Scientist: The target is the anti-sigma-B factor antagonist from Streptomyces: MERTAPREFLDADGNPAIAVDGVRMSYACRPECTVVTFTGIRGGLDLYNAPVFRDRLRDLVAGGCGDMVIVLADIGYVDETALGAFVFVRKRLRRTGHGVRIVEADPGSHLRKLVRQTGMTSIFPLFDRLEDALAELAGNGAGTGEAASARAGRTAPTEHRAHSGGPPGT

The starting minibinder is: MKEKELKKFYNIAQVILLYLEDEENEEVYKEFKNRLERIEKAKNIEEMKELLKEMKEYAKKKRGR

Co-folded model of the target and the binder:
Amino acid sequence: MERTAPREFLDADGNPAIAVDGVRMSYACRPECTVVTFTGIRGGLDLYNAPVFRDRLRDLVAGGCGDMVIVLADIGYVDETALGAFVFVRKRLRRTGHGVRIVEADPGSHLRKLVRQTGMTSIFPLFDRLEDALAELAGNGAGTGEAASARAGRTAPTEHRAHSGGPPGT
Amino acid sequence: MKEKELKKFYNIAQVILLYLEDEENEEVYKEFKNRLERIEKAKNIEEMKELLKEMKEYAKKKRGR
Repeated sequence: MERTAPREFLDADGNPAIAVDGVRMSYACRPECTVVTFTGIRGGLDLYNAPVFRDRLRDLVAGGCGDMVIVLADIGYVDETALGAFVFVRKRLRRTGHGVRIVEADPGSHLRKLVRQTGMTSIFPLFDRLEDALAELAGNGAGTGEAASARAGRTAPTEHRAHSGGPPGT
Repeated sequence: MKEKELKKFYNIAQVILLYLEDEENEEVYKEFKNRLERIEKAKNIEEMKELLKEMKEYAKKKRGR
């Protein structure tokens, strides 16, 4: 496997970002979840970049990111390797009681087709808009502060510090 | 032509296997994995389609336990 050197930076909103093979992944930590956005510049998610993004997502999960919302924006294509990366991340999140939600607006997208073909529509909640996914999370937290407190009590409060200086130190 | 279609089905089946790997009975996982490899070697697209159907149905039932 040929590795293209990932390029790390802060995006226009100040969020940590990494770019590989024409796709950018950025993430923003929120009280209830981590929003991970994949943006297509000139490509899609495949065997050449999905492993790098999978490893970055794995690190986020290990750092206690809580629930995750994956947003696909202008992604040209998604293959089985990319779906496998999302399955991998989901399995790790479920071990700590968390889940993965996916935002994909295009009903004809490669991602939606793959999810149907694999029979995984029930394990990846799909939303057309980010706000719908966030509202569903807020509704599921109807136990109010108890649900949020339980999630906060499980994660270390060092999430922001780890990203500010973590990746370059390794 | 049939090889390309078979490879696509094979790749889809491998994603389902990844989902099943730690979620359920190891014997069922190994059974599906062995069948998948045999069917791929035999290049039997009809058996591959049937296996995919079985794997999807199993994954759905696993949710309901």

All structures and outcomes here are computed predictions, untested by experiment.

What does the first trial, Arg63Glu in the binder's third helix, do?

Colleague: Predicted binding is improved. The starting design has no reliable placement on the target, whereas Glu63 forms a salt bridge with target Arg90 and rests against target Ile123. The old arginine probably met repulsion from Arg90. This variant becomes the reference, the best design so far, on which further swaps are made.

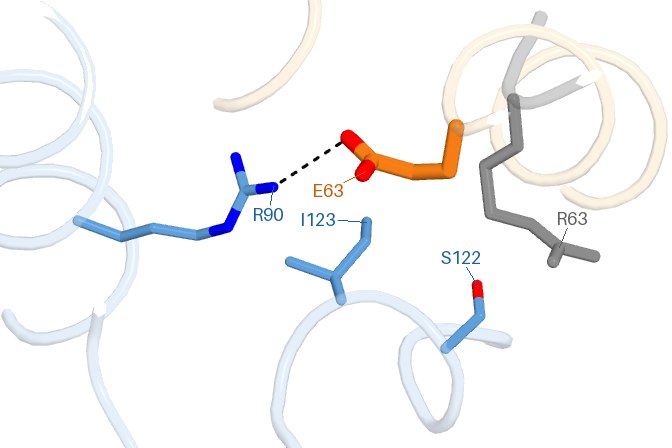
Arg63Glu is shown with the old side chain gray, the new one orange, and target Arg90, Ser122 and Ile123 blue. These views use one predicted model apiece and draw its polar contacts as dashes; the discussion ignores those that don't recur across predictions.

Scientist: What about Asn11Asp/Glu21Asp/Arg65Lys, in the first helix and two loop positions?

Colleague: Predicted affinity rises, and all three swaps carry forward. The contacts don't explain why. Binder Asp11 touches target Glu80 as the asparagine did, now bringing like charges together. Binder position 21 keeps its backbone hydrogen bond to target Lys91, and position 65 still makes no lasting contact.

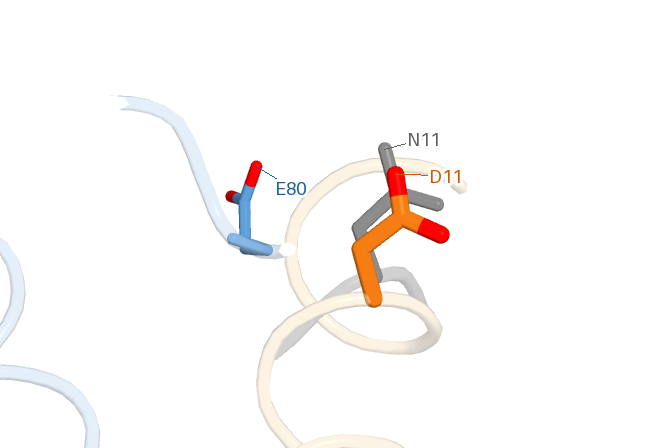
Asn11Asp is shown beside target Glu80.

Scientist: How does Leu52Phe, in the third helix, fare?

Colleague: The modelled interface deteriorates sharply, so the reference stays. The leucine had no steady partner on the target, and the phenylalanine only grazes target Gln117. The binder shifts, gaining contacts through its Ile12 and Glu63 but losing the one between its Val15 and target Thr118. The ring may be hard to accommodate among these particular neighbours.

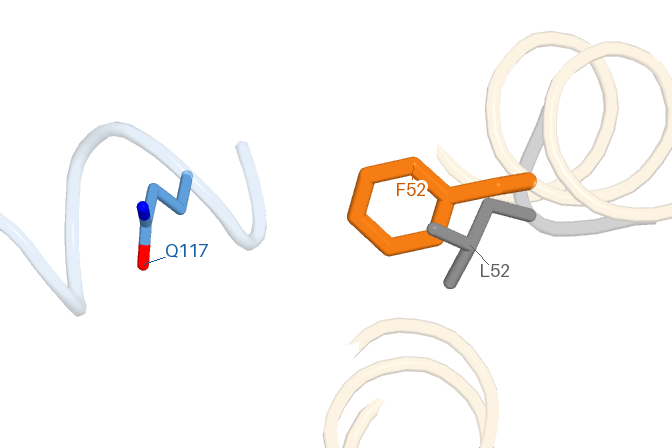
Leu52Phe is shown near target Gln117.

Scientist: And Leu18Glu/Gly64Ala, in the first and third helices?

Colleague: Predicted binding is stronger, making this the reference. Binder Leu18 lay against target Gly84 and Val87. The glutamate lies against target Val87 and Phe88, keeps the backbone hydrogen bond to target Lys91, and adds a salt bridge to it. Position 64 stays out of contact, so the charge pair is the likelier cause, though neither swap is tried alone.

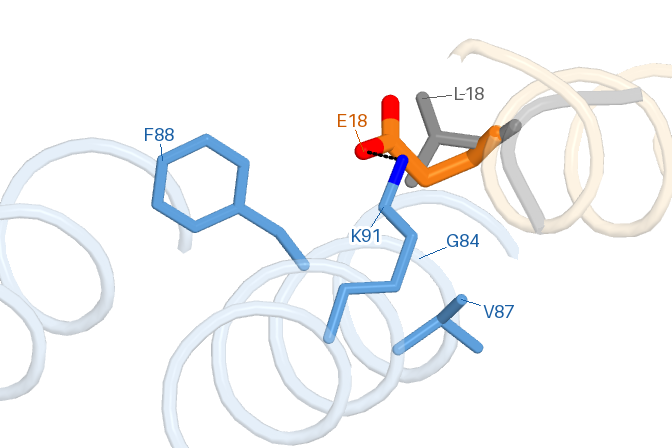
Leu18Glu is shown with target Gly84, Val87, Phe88 and Lys91.

Scientist: What comes of Ile12Leu/Tyr19Phe/Glu63Ala, across the same two helices?

Colleague: Predicted affinity falls, and none is kept. Binder position 12 still meets target Gln117 and Thr118, and position 19 still meets target Val87, Met120 and Ile123. Alanine at 63, however, gives up the salt bridge to target Arg90, which makes it the main suspect.

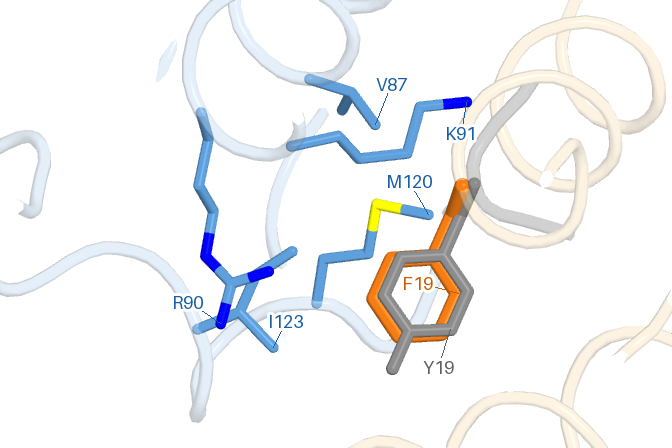
Tyr19Phe is shown among target Val87, Met120 and Ile123.

Scientist: What happens with Ile12Val/Val15Asn, both in the first helix?

Colleague: Predicted binding is much weaker, and the reference stands. The binder can no longer be placed with confidence. Its Ile12 had touched target Gln117 and Thr118, while its Val15 nestled among target Glu80, Leu83, Thr118 and Met120. A polar amide plausibly suits that partly greasy patch poorly, although the shorter side chain at 12 could contribute.

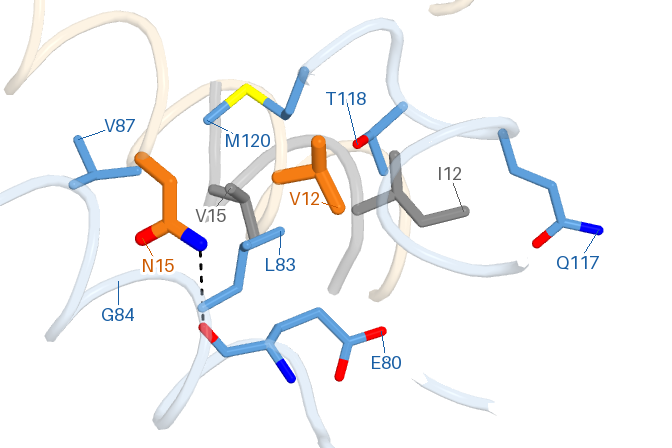
Ile12Val/Val15Asn is shown with target Glu80, Leu83, Gln117, Thr118 and Met120.

Scientist: And Glu63Ala by itself?

Colleague: Predicted binding is reduced, so the glutamate stays. Alanine cannot pair with target Arg90 and only brushes target Ser122 and Ile123. This trial isolates the swap, and suggests that the glutamate's charge and reach are useful beyond simply replacing the original arginine.

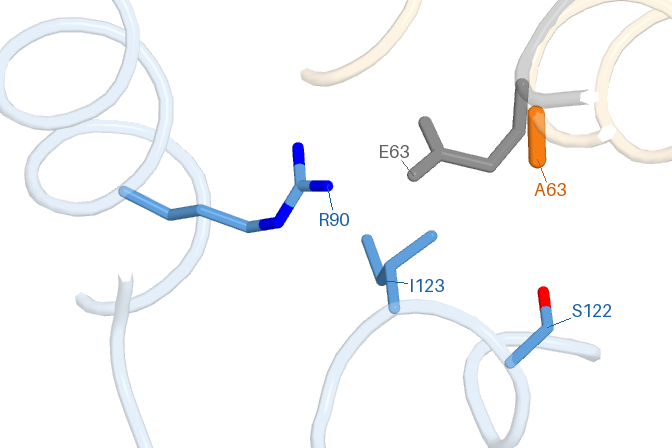
Glu63Ala is shown beside target Arg90, Ser122 and Ile123.

Scientist: What does Val15Ala/Glu63Ala give?

Colleague: A steep fall in predicted affinity, so the pair is dropped. No dependable binding arrangement remains. Since this is worse than Glu63Ala alone, shrinking binder Val15 appears to carry its own cost, probably by leaving space unfilled against target Leu83 and Thr118.

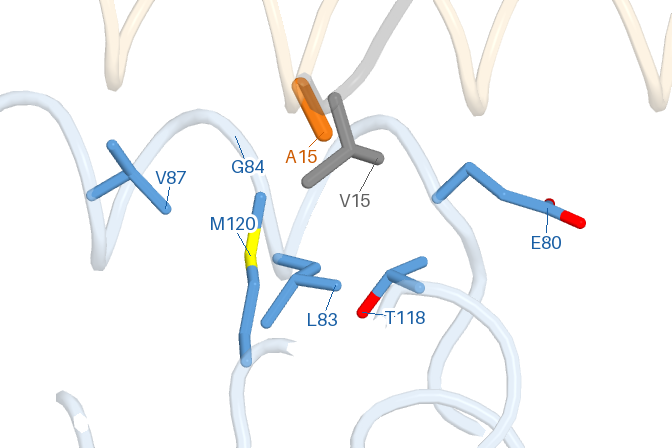
Val15Ala is shown with target Glu80, Leu83, Thr118 and Met120.

Scientist: How about Glu18His/Tyr19Phe, side by side in the first helix?

Colleague: The modelled interface deteriorates greatly, and neither is kept. The binder's position becomes uncertain, leaving no new contacts to read. Histidine, being mostly neutral, would be a poor substitute in the salt bridge to target Lys91, but the loss of the tyrosine hydroxyl may matter too.

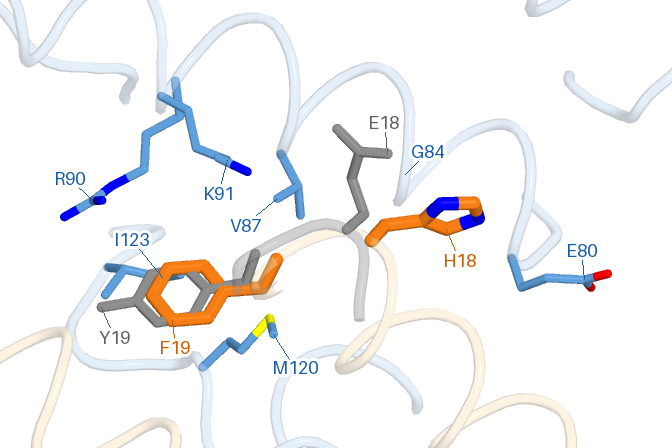
Glu18His/Tyr19Phe is shown with target Val87, Lys91, Met120 and Ile123.

Scientist: What follows from Lys8Pro/Ile12Met/Glu63Arg?

Colleague: Predicted binding is far weaker, and the reference holds. The variant finds no convincing fit. Binder Lys8 had formed a salt bridge with target Glu80, and proline removes that charge and may distort the first helix. Arginine at 63 also returns a positive charge to the position facing target Arg90. The methionine's effect can't be separated from these.

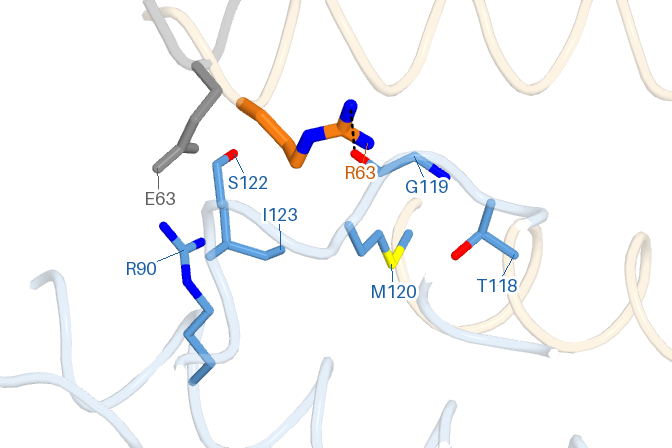
Glu63Arg is shown near target Arg90, Ser122 and Ile123.

Scientist: And Asn25Tyr/Lys62Glu/Glu63Ala, in a loop and the third helix?

Colleague: Predicted affinity falls a long way, so these are discarded. Where the binder sits is again unclear. Losing the salt bridge to target Arg90 probably contributes, but Glu63Ala alone costs less. Binder Asn25 and Lys62 had no stable target contacts, so the extra loss is unexplained.

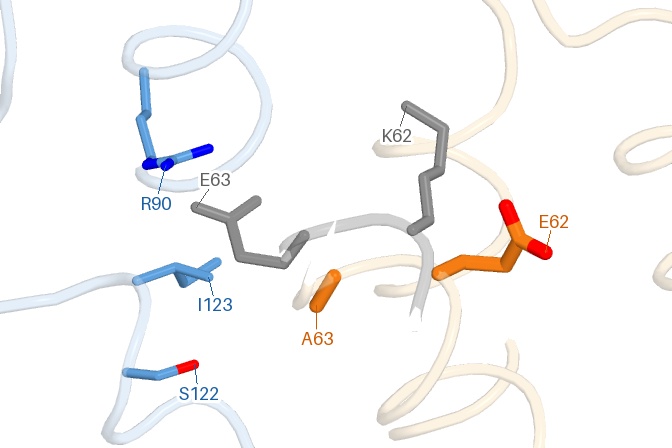
Lys62Glu/Glu63Ala is shown with target Arg90, Ser122 and Ile123, the variant laid onto the earlier design's pose.

Scientist: What does Asp11Arg/Ile12Asn do in the first helix?

Colleague: Predicted binding is essentially unchanged, and the reference is retained. Binder Arg11 still touches target Glu80, without the like-charge pairing, while Asn12 keeps target Thr118 but loses Gln117. Packing also disappears between binder Lys8 and target Glu80, and between binder Tyr19 and target Met120. Better charge matching may offset poorer packing.

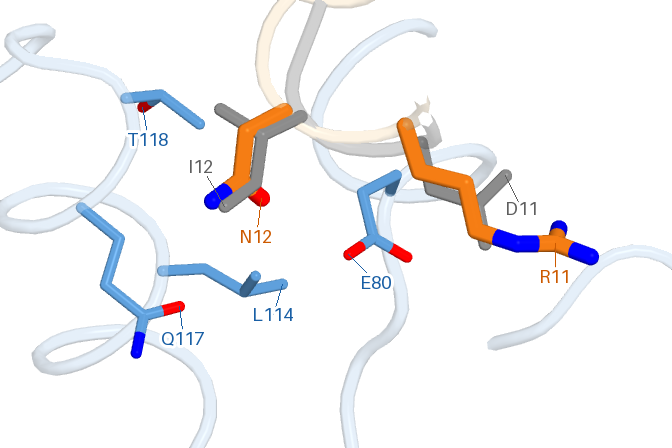
Asp11Arg/Ile12Asn is shown with target Glu80, Leu114, Gln117 and Thr118.

Scientist: How does Ile12Met/Leu52Phe/Lys60Ile fare, in the first and third helices?

Colleague: The modelled interface improves, and this becomes the reference. Binder Met12 keeps target Gln117 and Thr118 and also reaches Glu80 and Leu114, as a long, flexible side chain can. Binder Ile60 settles against target Gly119, where the lysine had no steady contact, and Phe52 skims target Gln117 and Thr118. Binder Lys56 gains packing on target Gln117 and Gly119, and binder Glu18 on target Lys91, though binder Tyr19 loses target Val87. Leu52Phe alone was very unfavorable, so its effect seems to depend on context, and no single swap can take the credit.

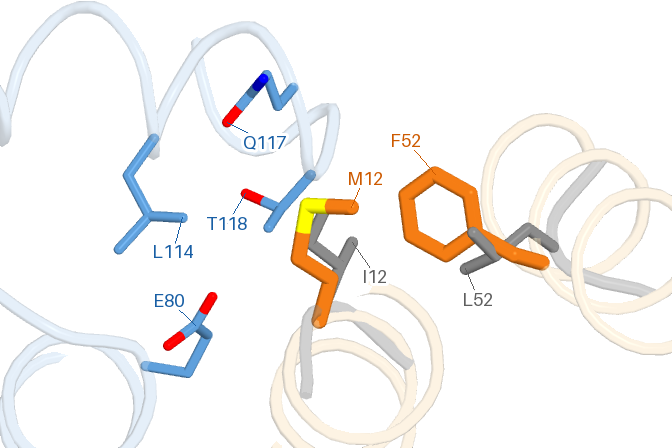
Ile12Met/Leu52Phe is shown with target Glu80, Leu114, Gln117 and Thr118.

Scientist: What about Lys8Arg/Phe52Met?

Colleague: Predicted binding is greatly reduced, so both are rejected. Before and after, position 8 only grazes target Glu80 and Gln117, and position 52 target Gln117 and Thr118. The losses lie elsewhere, in binder Glu18's packing against target Lys91 and binder Ile60's against target Gly119. That suggests an indirect effect on how the helices sit.

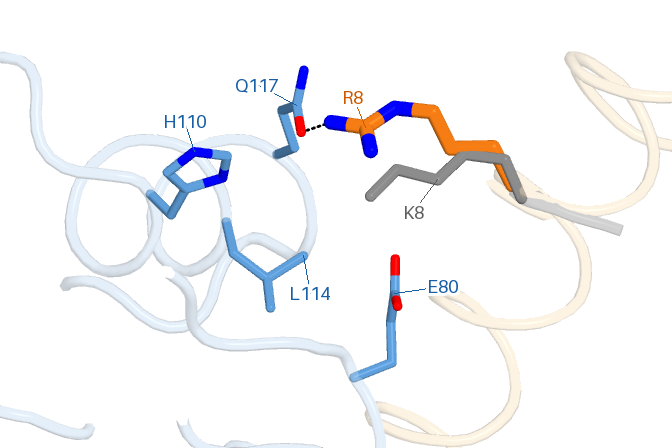
Lys8Arg is shown near target Glu80, His110, Leu114 and Gln117.

Scientist: And Tyr19Phe/Asp22Glu/Ala59Phe, in the first helix, a loop and the third helix?

Colleague: The modelled interface deteriorates severely, and the reference stays. The binder docks differently, with position 19 leaving target Met120 and Ile123 for Arg54, Gly84, Ala85 and Phe88. Binder Ala59 lightly touched target Met120, whereas Phe59 lies on target Val87. Position 22 remains uninvolved. Added bulk at 59 may force the move, but that isn't isolated.

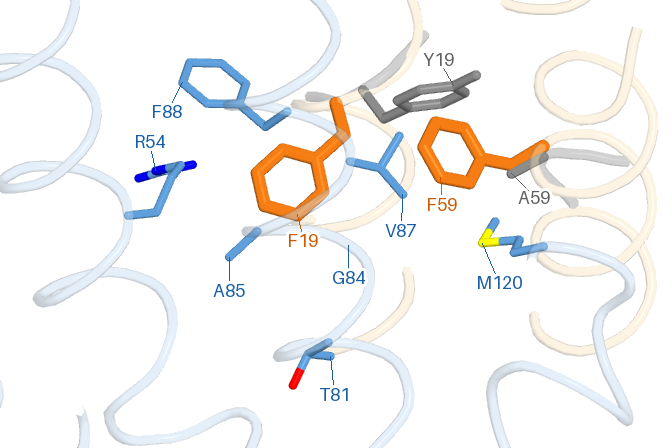
Tyr19Phe/Ala59Phe is shown with target Arg54, Gly84, Val87, Phe88 and Met120, the old binder laid onto the new pose.

Scientist: What happens with Asp22Glu/Glu63Ala?

Colleague: Predicted affinity falls sharply, and neither carries forward. The salt bridge to target Arg90 goes, and target Lys91 loses both its packing with binder Glu18 and its backbone hydrogen bond with binder Asp21. Position 22 has no regular target contact either way. It may alter the loop, although the reference has also changed since Glu63Ala was tried alone.

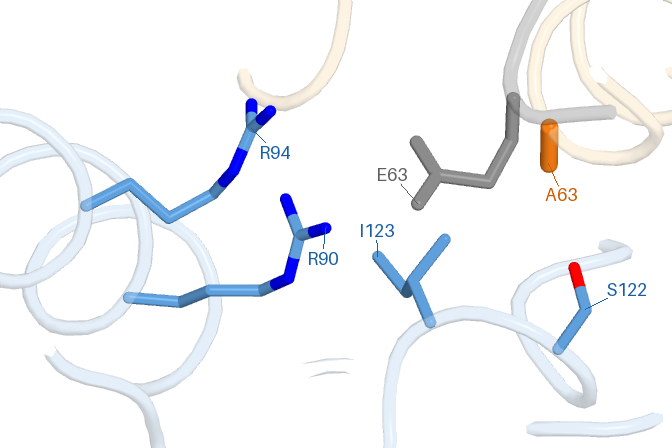
Glu63Ala is shown with target Arg90, Arg94, Ser122 and Ile123.

Scientist: Which design is best overall?

Colleague: The one carrying Asn11Asp/Ile12Met/Leu18Glu/Glu21Asp/Leu52Phe/Lys60Ile/Arg63Glu/Gly64Ala/Arg65Lys. Its predicted binding is far stronger than the starting design's, and its interface is modelled with confidence. Its sequence is: MKEKELKKFYDMAQVILEYLDDEENEEVYKEFKNRLERIEKAKNIEEMKELFKEMKEYAIKKEAK

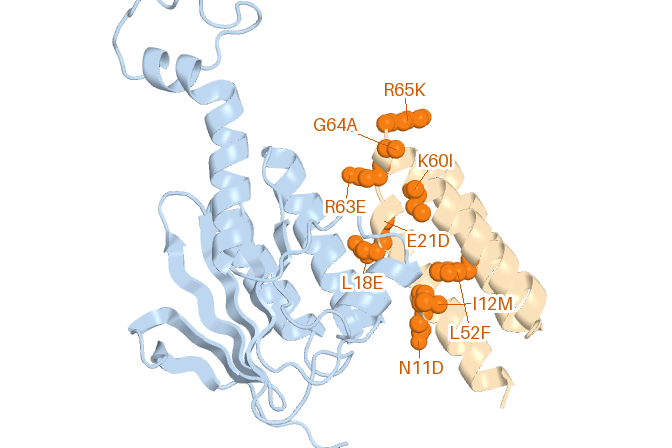
The whole final complex is shown with the target pale blue, the binder pale orange, and side chains that differ from the start as orange spheres.

Scientist: So what does this target want from a binder?

Colleague: The predictions favor glutamates at binder positions 63 and 18, pairing with target Arg90 and Lys91, with a backbone hydrogen bond from binder Asp21 to that lysine. They also favor a largely nonpolar face on the first helix: a long Met12 reaching target Leu114 and Thr118, a compact Val15 against target Leu83, and an aromatic Tyr19 on target Met120 and Ile123. On the third helix, Ile60 covers target Gly119, while Lys56 hydrogen-bonds to the backbone of target Arg116 and Gln117.

They disfavor alanine or arginine at 63 and, judging from combined swaps, a smaller or polar residue at 15, histidine at 18 and bulk at 59. Phenylalanine at 52 calls for care, since it is part of a predicted gain only alongside Met12 and Ile60.